# Tuning a nanobody against the Geotalea response receiver

The target is a response receiver from Geotalea, possibly one domain of a longer protein.

Target sequence: MASAKNEKKARILIAEDDPMASNLLQNMLDLIGFDTDVAQTGAEAVKMWEQGEYDLITMDVQMPRMDGLTATRIIREKEKATGGHIPIVAMSAHTFSEDEEKGYAAGMDAYLTKPLDLEHGLATIKALIEC

Starting nanobody: QVQLVESGGGLAQAGGSLRLSCAASGRIDSLVFMAWFRQPPGKEREFVAAGFVIGDNTYYADSVKGRFTISRDNAKNTVYLQMNSLKPEDTAVYYCAATSLLDPEDSEYYQYWGQGTQVTVSS

This is the structural model for those sequences.
Amino acid sequence: MASAKNEKKARILIAEDDPMASNLLQNMLDLIGFDTDVAQTGAEAVKMWEQGEYDLITMDVQMPRMDGLTATRIIREKEKATGGHIPIVAMSAHTFSEDEEKGYAAGMDAYLTKPLDLEHGLATIKALIEC
Amino acid sequence: QVQLVESGGGLAQAGGSLRLSCAASGRIDSLVFMAWFRQPPGKEREFVAAGFVIGDNTYYADSVKGRFTISRDNAKNTVYLQMNSLKPEDTAVYYCAATSLLDPEDSEYYQYWGQGTQVTVSS
């Protein structure tokens, strides 16, 4: 049966190991019209991305065991076989340019500092989804 | 610039109630949280309560949960703090604060602050 939905909510995967931080971001994104799911590790993020249909990933750079850079590299490698390029936004508490360069080299599409600024963060997410 | 103006402070008896108000004006469209902090005599400023500007989510310090309620009148861009079951330990200067950053409790991430209003609770 064909769906009559013309304006499907974009679905964002939040990769963040801190439950308070992920809940806060999830609540904000839900309020402004996104559907969200949470992965607590880079490995979970890769698995959930493979198994689901997401429009964007917000990827904390610093997570234990498998960090966001490693998860991003894995996703980009898998995309060579499957096609596509999911937008990945780096999330980091610090502003060292060396870390930002590593994010882009791993295949991230944008870099945002924590705590997230609503206007800048939303503009970045929307721009990437609408590309 | 955002301007914040508090009112409603004063003297209360233990077990009593007070209601604080904070009116916001200026460039308020980018705000994420409006919050109340307090500075007890001789102590550091501490978090009391915060609310999302565009939603219903609220956050409270453990010391005030169940006694204090933050609320918002969107039409007036005003946030309220209803303080019930007041204790002498609630004596402090209460500050309204606002931020565009997604962190409800850390005073370092609050960009805009009111002048403060004194609340004094006698036993």

Every structure and outcome here is computed, not measured: a change in binding means a change in how a structure prediction model scores that variant's interface. Residues are numbered sequentially along each chain, so the nanobody numbers follow no antibody scheme.

## CDR3 against the target's 115–118 loop

What happens when three CDR3 side chains change together, L101→V, L102→Y and E105→Y? In the starting design, the first reference, the binder's L101 rests against P115 and D117 of the target. L102 is more deeply engaged: it touches L24, L25, M28 and L116, and its backbone hydrogen-bonds with the backbone of L116. E105 only grazes M20.

Predicted affinity decreases sharply, and the reference stays as it is. The model settles on no reliable pose for this mutant, so there are no new contacts to read. One plausible reason is that tyrosine brings extra bulk and a polar hydroxyl to position 102, where leucine had mostly nonpolar neighbors. With three substitutions at once, though, the blame can't be assigned.

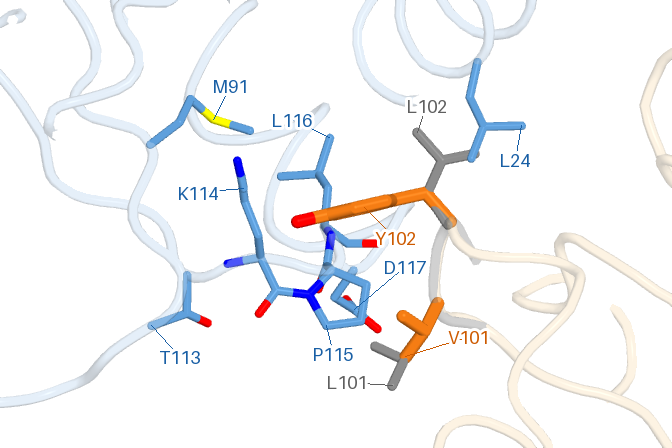
L102→Y and L101→V laid onto the reference's pose, near target residues L24, P115, L116 and D117; old side chains are gray, new ones orange and the target's blue. These views use one predicted model apiece and draw its polar contacts as dashes; a bond that most other predictions lack is treated as absent in the text.

## CDR1 beside M28 and L118

Can a slightly larger aliphatic side chain do more at position 32? The substitution is V32→L, in CDR1. The valine sits against the target's L118.

This mutant ranks higher, and L32 joins the reference. The modelled contact moves from L118 to M28, on a neighboring helix of the target. Leucine is one carbon larger than valine and just as nonpolar, so it probably offers a little more greasy surface to a methionine. Since nothing else changed, the predicted gain belongs to this substitution.

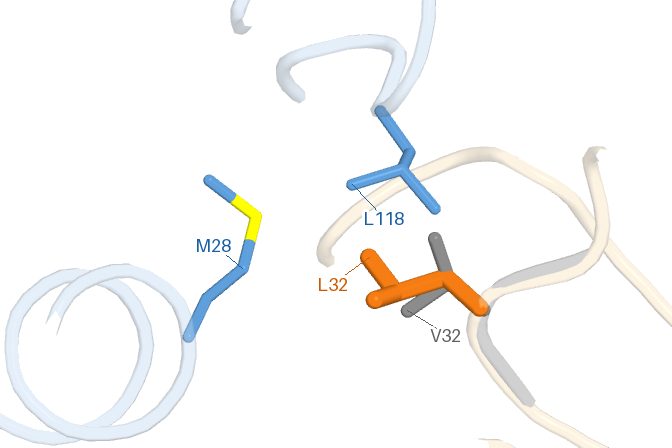
V32→L in CDR1, with target residues M28 and L118.

How much do F33 and P104 matter, one in CDR1 and one in CDR3? This mutant carries F33→L + P104→V. Both original residues meet the same target side chain, L24: the phenylalanine lightly, the proline more fully.

Predicted binding is weaker, and both substitutions are dropped. V104 still touches L24, and the binder's F52 even gains a contact with it, but L33 no longer holds any steady contact with the target. Losing the larger aromatic side chain at 33 may be part of the cost. The contacts don't settle the matter, and the two changes were not separated.

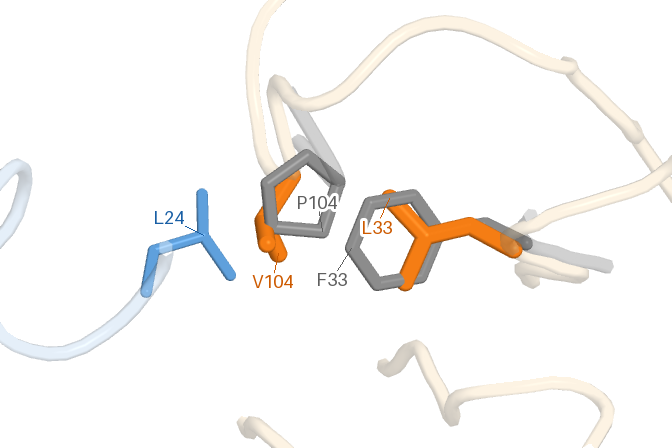
P104→V and F33→L, with target residue L24.

## The tip of CDR3, near P115 and D117

Would a cluster of tyrosines, a favorite residue of natural antibodies, suit this surface? The substitutions are L31→Y + S100→Y + L101→Y. Before the change, the binder's L31 has a slight contact with L118. S100 hydrogen-bonds to D117 and also pairs backbone to backbone with L118, while L101 lies against P115 and D117.

The trio is computed to be strongly unfavorable, so the reference is unchanged. Y101 keeps both of its neighbors and Y100 keeps the backbone pairing, but the hydrogen bond to D117 is gone, as is the light contact from position 31. Swapping a small polar serine for a bulky aromatic probably hurts here, although the other two tyrosines may share the cost.

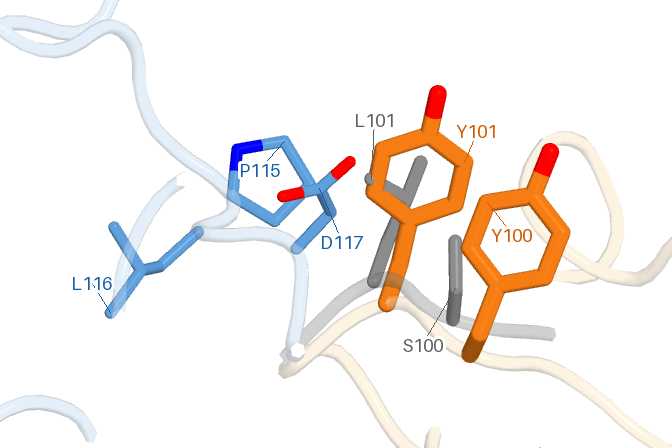
L101→Y and S100→Y, with target residues P115, L116 and D117.

Does a positive charge help beside an acidic residue? L101→K tests this alone, placing a lysine where leucine touches P115 and D117.

Predicted affinity decreases, and leucine stays in the reference. The lysine touches the same two target residues, so the contact list doesn't explain the drop. What it does suggest is that a positive charge near D117 is not enough by itself to pay for the lost nonpolar side chain.

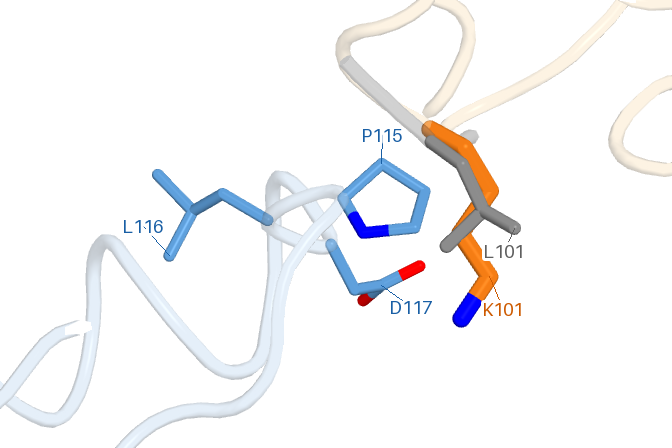
L101→K, with target residues P115, L116 and D117.

What if the next two positions change together, D103→S + P104→L? The binder's D103 sits against P115, and P104 against L24.

Predicted binding is stronger, and both substitutions are carried forward. The partners don't change: S103 still meets P115, and L104 still meets L24. The likely reason is a better match in character, with a charge removed from beside a proline and a flexible nonpolar side chain set against a leucine. The pair was tried as a unit, so the gain can't yet be divided between them.

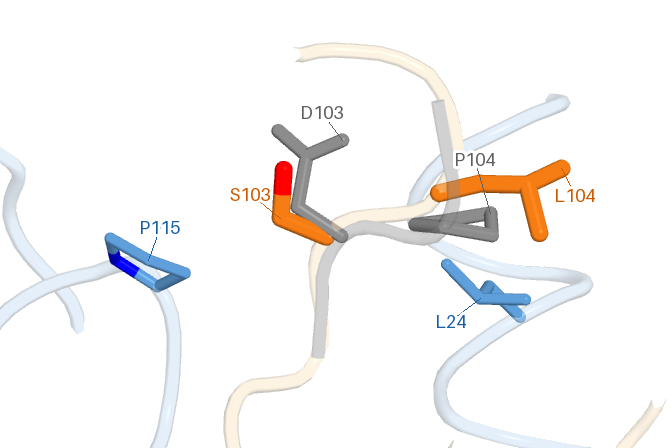
P104→L and D103→S, with target residues L24 and P115.

Is there room for an aromatic ring at position 102? The single substitution L102→F replaces the leucine that touches L24, L25, M28 and L116.

Predicted affinity falls steeply, and L102 remains. Oddly, F102 keeps every one of those contacts, including the backbone pairing with L116, and adds L118. The losses appear in CDR2, where I54 lets go of the target's L31 and N57 lets go of N27. It seems that the bulkier ring is accommodated at the expense of its neighbors, so a longer contact list at one position is no guarantee of a better interface.

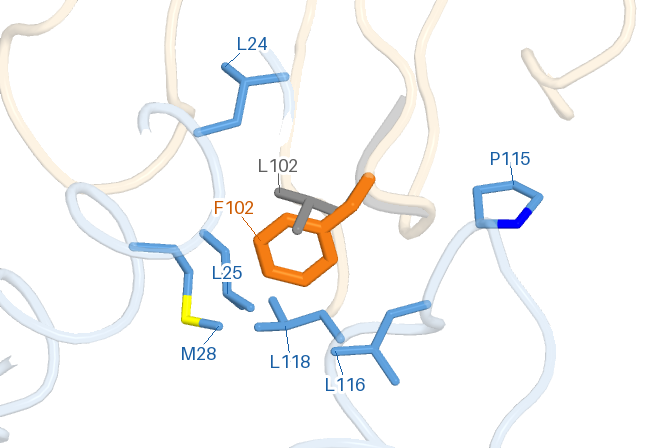
L102→F, with target residues L24, L25, M28, L116 and L118.

## CDR2 over the target's helix

What do two changes in CDR2 and one in CDR3 do together? The mutant is I54→L + N57→I + L101→R. In the reference, I54 touches the target's L31, N57 touches N27, and L101 again lies against P115 and D117.

It ranks higher, and all three substitutions enter the reference. L54 now reaches I32 as well as L31, and I57 adds L31 to its contact with N27. R101 keeps its two neighbors and gains a hydrogen bond to the backbone of P115. The extra nonpolar contact on the helix fits the improvement, as does the new hydrogen bond, but the trial can't say which matters more.

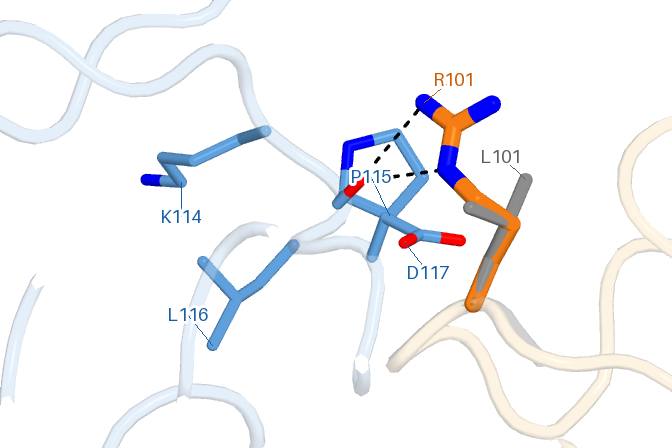
L101→R, with target residues K114, P115, L116 and D117.

Does the isoleucine at 57 matter once it is in place? Here I57→N restores the original asparagine, alongside F33→L. I57 touches N27 and L31 of the target, and F33 has its light contact with L24.

Predicted binding is weaker, and the reference keeps I57 and F33. N57 holds on to N27 only, L33 finds no steady partner, and the unchanged L54 loses both L31 and I32. A polar side chain is probably a poorer match for this leucine-rich stretch of helix, though F33→L may account for some of the drop.

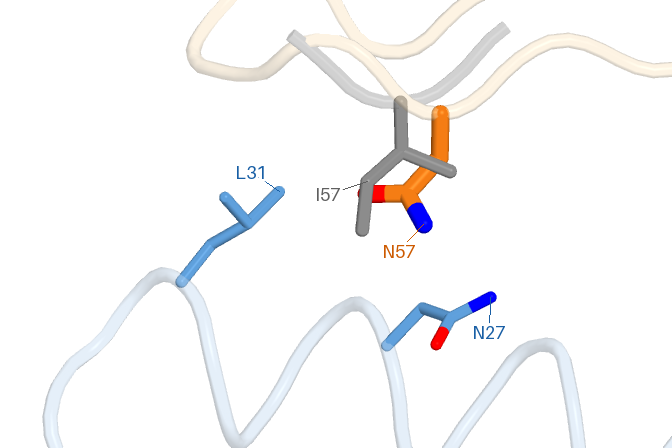
I57→N, with target residues N27 and L31.

Can three contacts around L24 be reshaped at once? The substitutions are F33→I + Y59→I + L102→Y. F33 brushes L24. Y59 sits against L24 and hydrogen-bonds to N27. L102 has its usual set of L24, L25, M28 and L116.

Predicted affinity drops by a large margin, and nothing is kept. No dependable pose emerges, so the new contacts are unknown. Isoleucine cannot make the side-chain hydrogen bond that tyrosine can, which may be one cost among several.

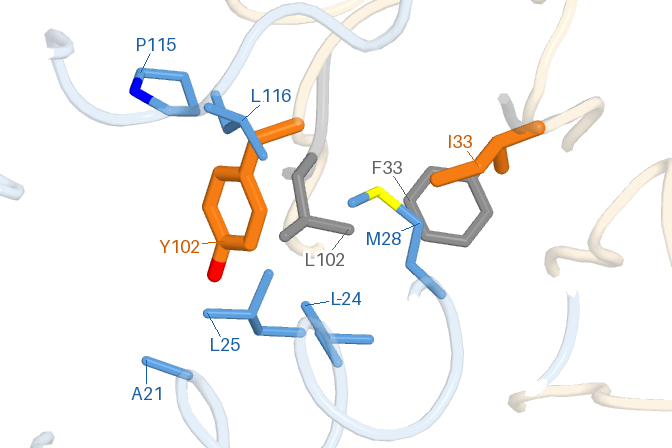
L102→Y and F33→I laid onto the reference's pose, near target residues L24, L25, M28 and L116.

## Position 103, facing P115

What does position 103 contribute by itself? S103→D puts back the starting design's aspartate while leaving everything else alone. The serine touches P115.

The mutant ranks far lower, and serine stays. The model gives no trustworthy pose. A negative charge next to a nonpolar proline is a reasonable suspect, but the starting design carried the same aspartate and still had a readable interface, so the penalty seems to depend on the surrounding sequence.

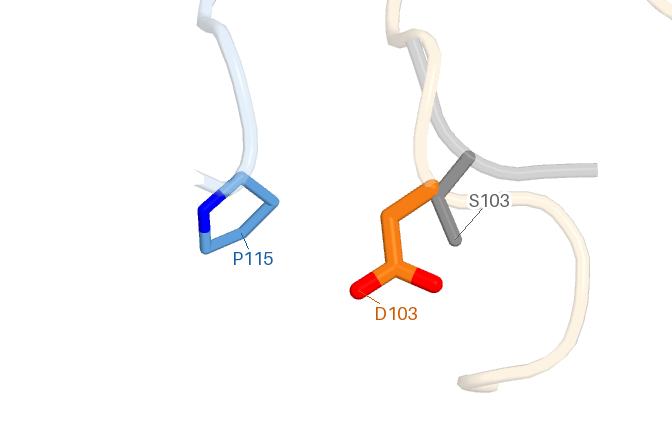
S103→D, with target residue P115.

If charge is a problem, would a nonpolar side chain do better? S103→L tests that against the same proline.

This too is computed to be far less favorable, again without a pose to rely on, and the reference stands. Leucine is nonpolar but much larger than serine, so size may matter here as much as polarity.

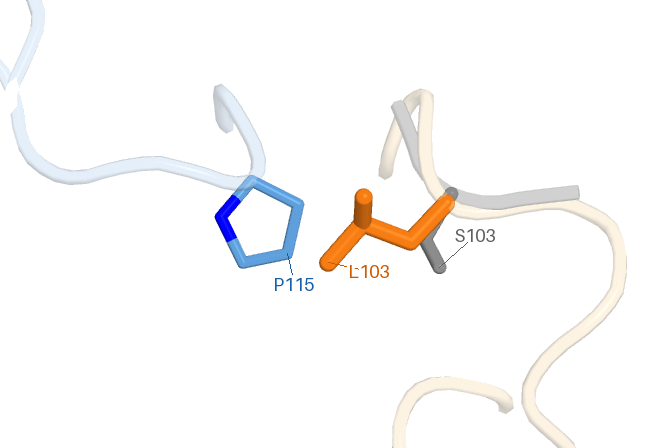
S103→L laid onto the reference's pose, near target residue P115.

## CDR2 and the far end of CDR3

Could a large aromatic cover more of the helix from position 54? L54→W replaces the leucine that touches L31 and I32 of the target.

Predicted affinity decreases sharply, and L54 is retained. The pose is too uncertain to interpret. Tryptophan is nonpolar enough for these neighbors, so its bulk is the likelier difficulty.

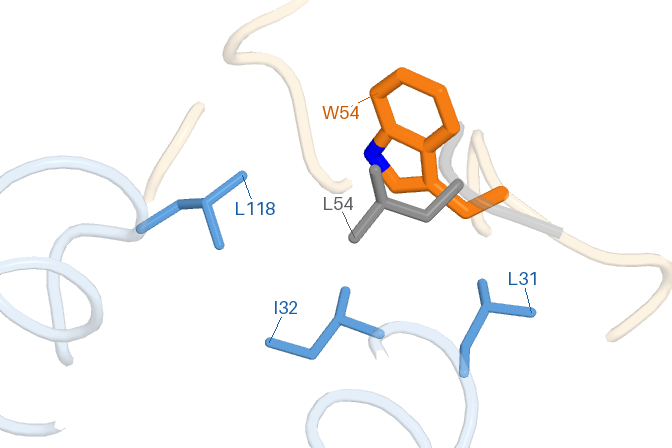
L54→W, with target residues L31, I32 and L118.

What if both ends of the CDR3 contact become aliphatic, with S100→L + Y109→V? S100 makes the hydrogen bond to D117 and the backbone pairing with L118, while Y109 rests on P115.

Predicted binding is much weaker, and neither substitution is adopted. With no reliable pose, the new contacts can't be described. Leucine's side chain cannot hydrogen-bond to D117, which probably contributes, but the loss of the tyrosine is not separated from it.

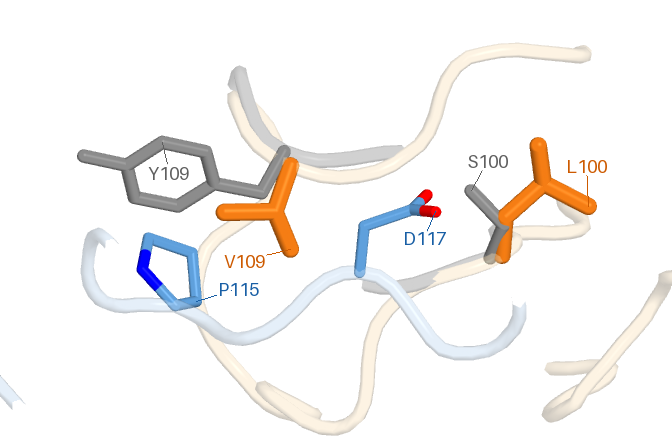
S100→L and Y109→V laid onto the reference's pose, near target residues P115 and D117.

Does adding a single methyl group next to L54 help? G55→A makes that change in CDR2, where the glycine only skims the target's L31.

The mutant ranks lower, and glycine stays. A55 does make fuller contact with L31, and Y59 gains a hydrogen bond to N23, but L54 loses both L31 and I32. The added methyl probably takes up space that the neighboring leucine was using.

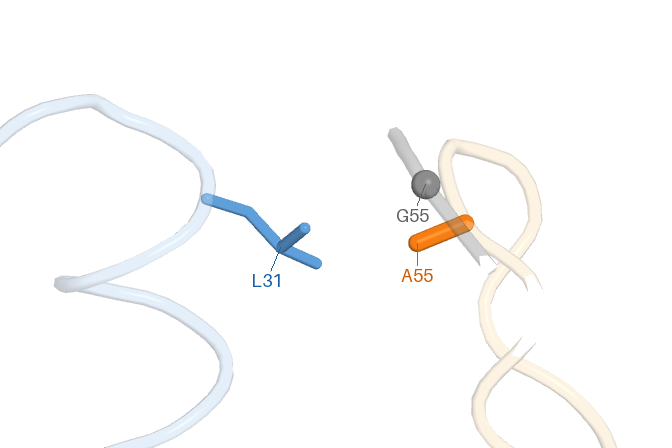
G55→A, with target residue L31.

## What this target wants from a binder

The best design is therefore the reference that carries V32→L, D103→S, P104→L, I54→L, N57→I and L101→R. It is predicted to bind far more strongly than the starting nanobody.

Final nanobody: QVQLVESGGGLAQAGGSLRLSCAASGRIDSLLFMAWFRQPPGKEREFVAAGFVLGDITYYADSVKGRFTISRDNAKNTVYLQMNSLKPEDTAVYYCAATSRLSLEDSEYYQYWGQGTQVTVSS

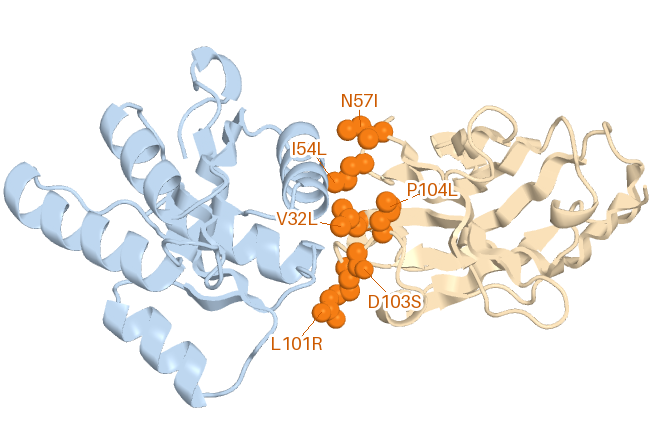
The whole final complex, with the target in pale blue, the binder in pale orange and the side chains that differ from the start as orange spheres.

The predictions favor a mostly nonpolar contact with the target's helix residues L24 to I32, framed by a few polar contacts. In CDR2, that means mid-sized aliphatics at 54 and 57, with glycine left at 55. Tryptophan at 54 and alanine at 55 each score worse alone. F52 also lies on this helix but was never varied. In CDR1, leucine at 32 is favored over valine, and F33 is best left alone, since both mutants that replace it with leucine and the one with isoleucine rank lower, always in company.

In CDR3, position 102 wants leucine: phenylalanine fails alone, and tyrosine fails twice alongside other changes. Position 103 favors a small, uncharged polar residue, and 104 a leucine, although that leucine was tested only together with S103. Serine at 100 should keep its hydrogen bond to D117. Arginine at 101 looks useful for its bond to the backbone of P115, but it arrived with two other changes, and lysine did worse than leucine there. Y59 and Y109 are worth keeping, with the caution that neither was tested alone. R27 forms a modelled salt bridge with E119 that no mutant probes.

Above all, the predictions warn against bulk in the crowded spots, and against judging a substitution only by the contacts it gains.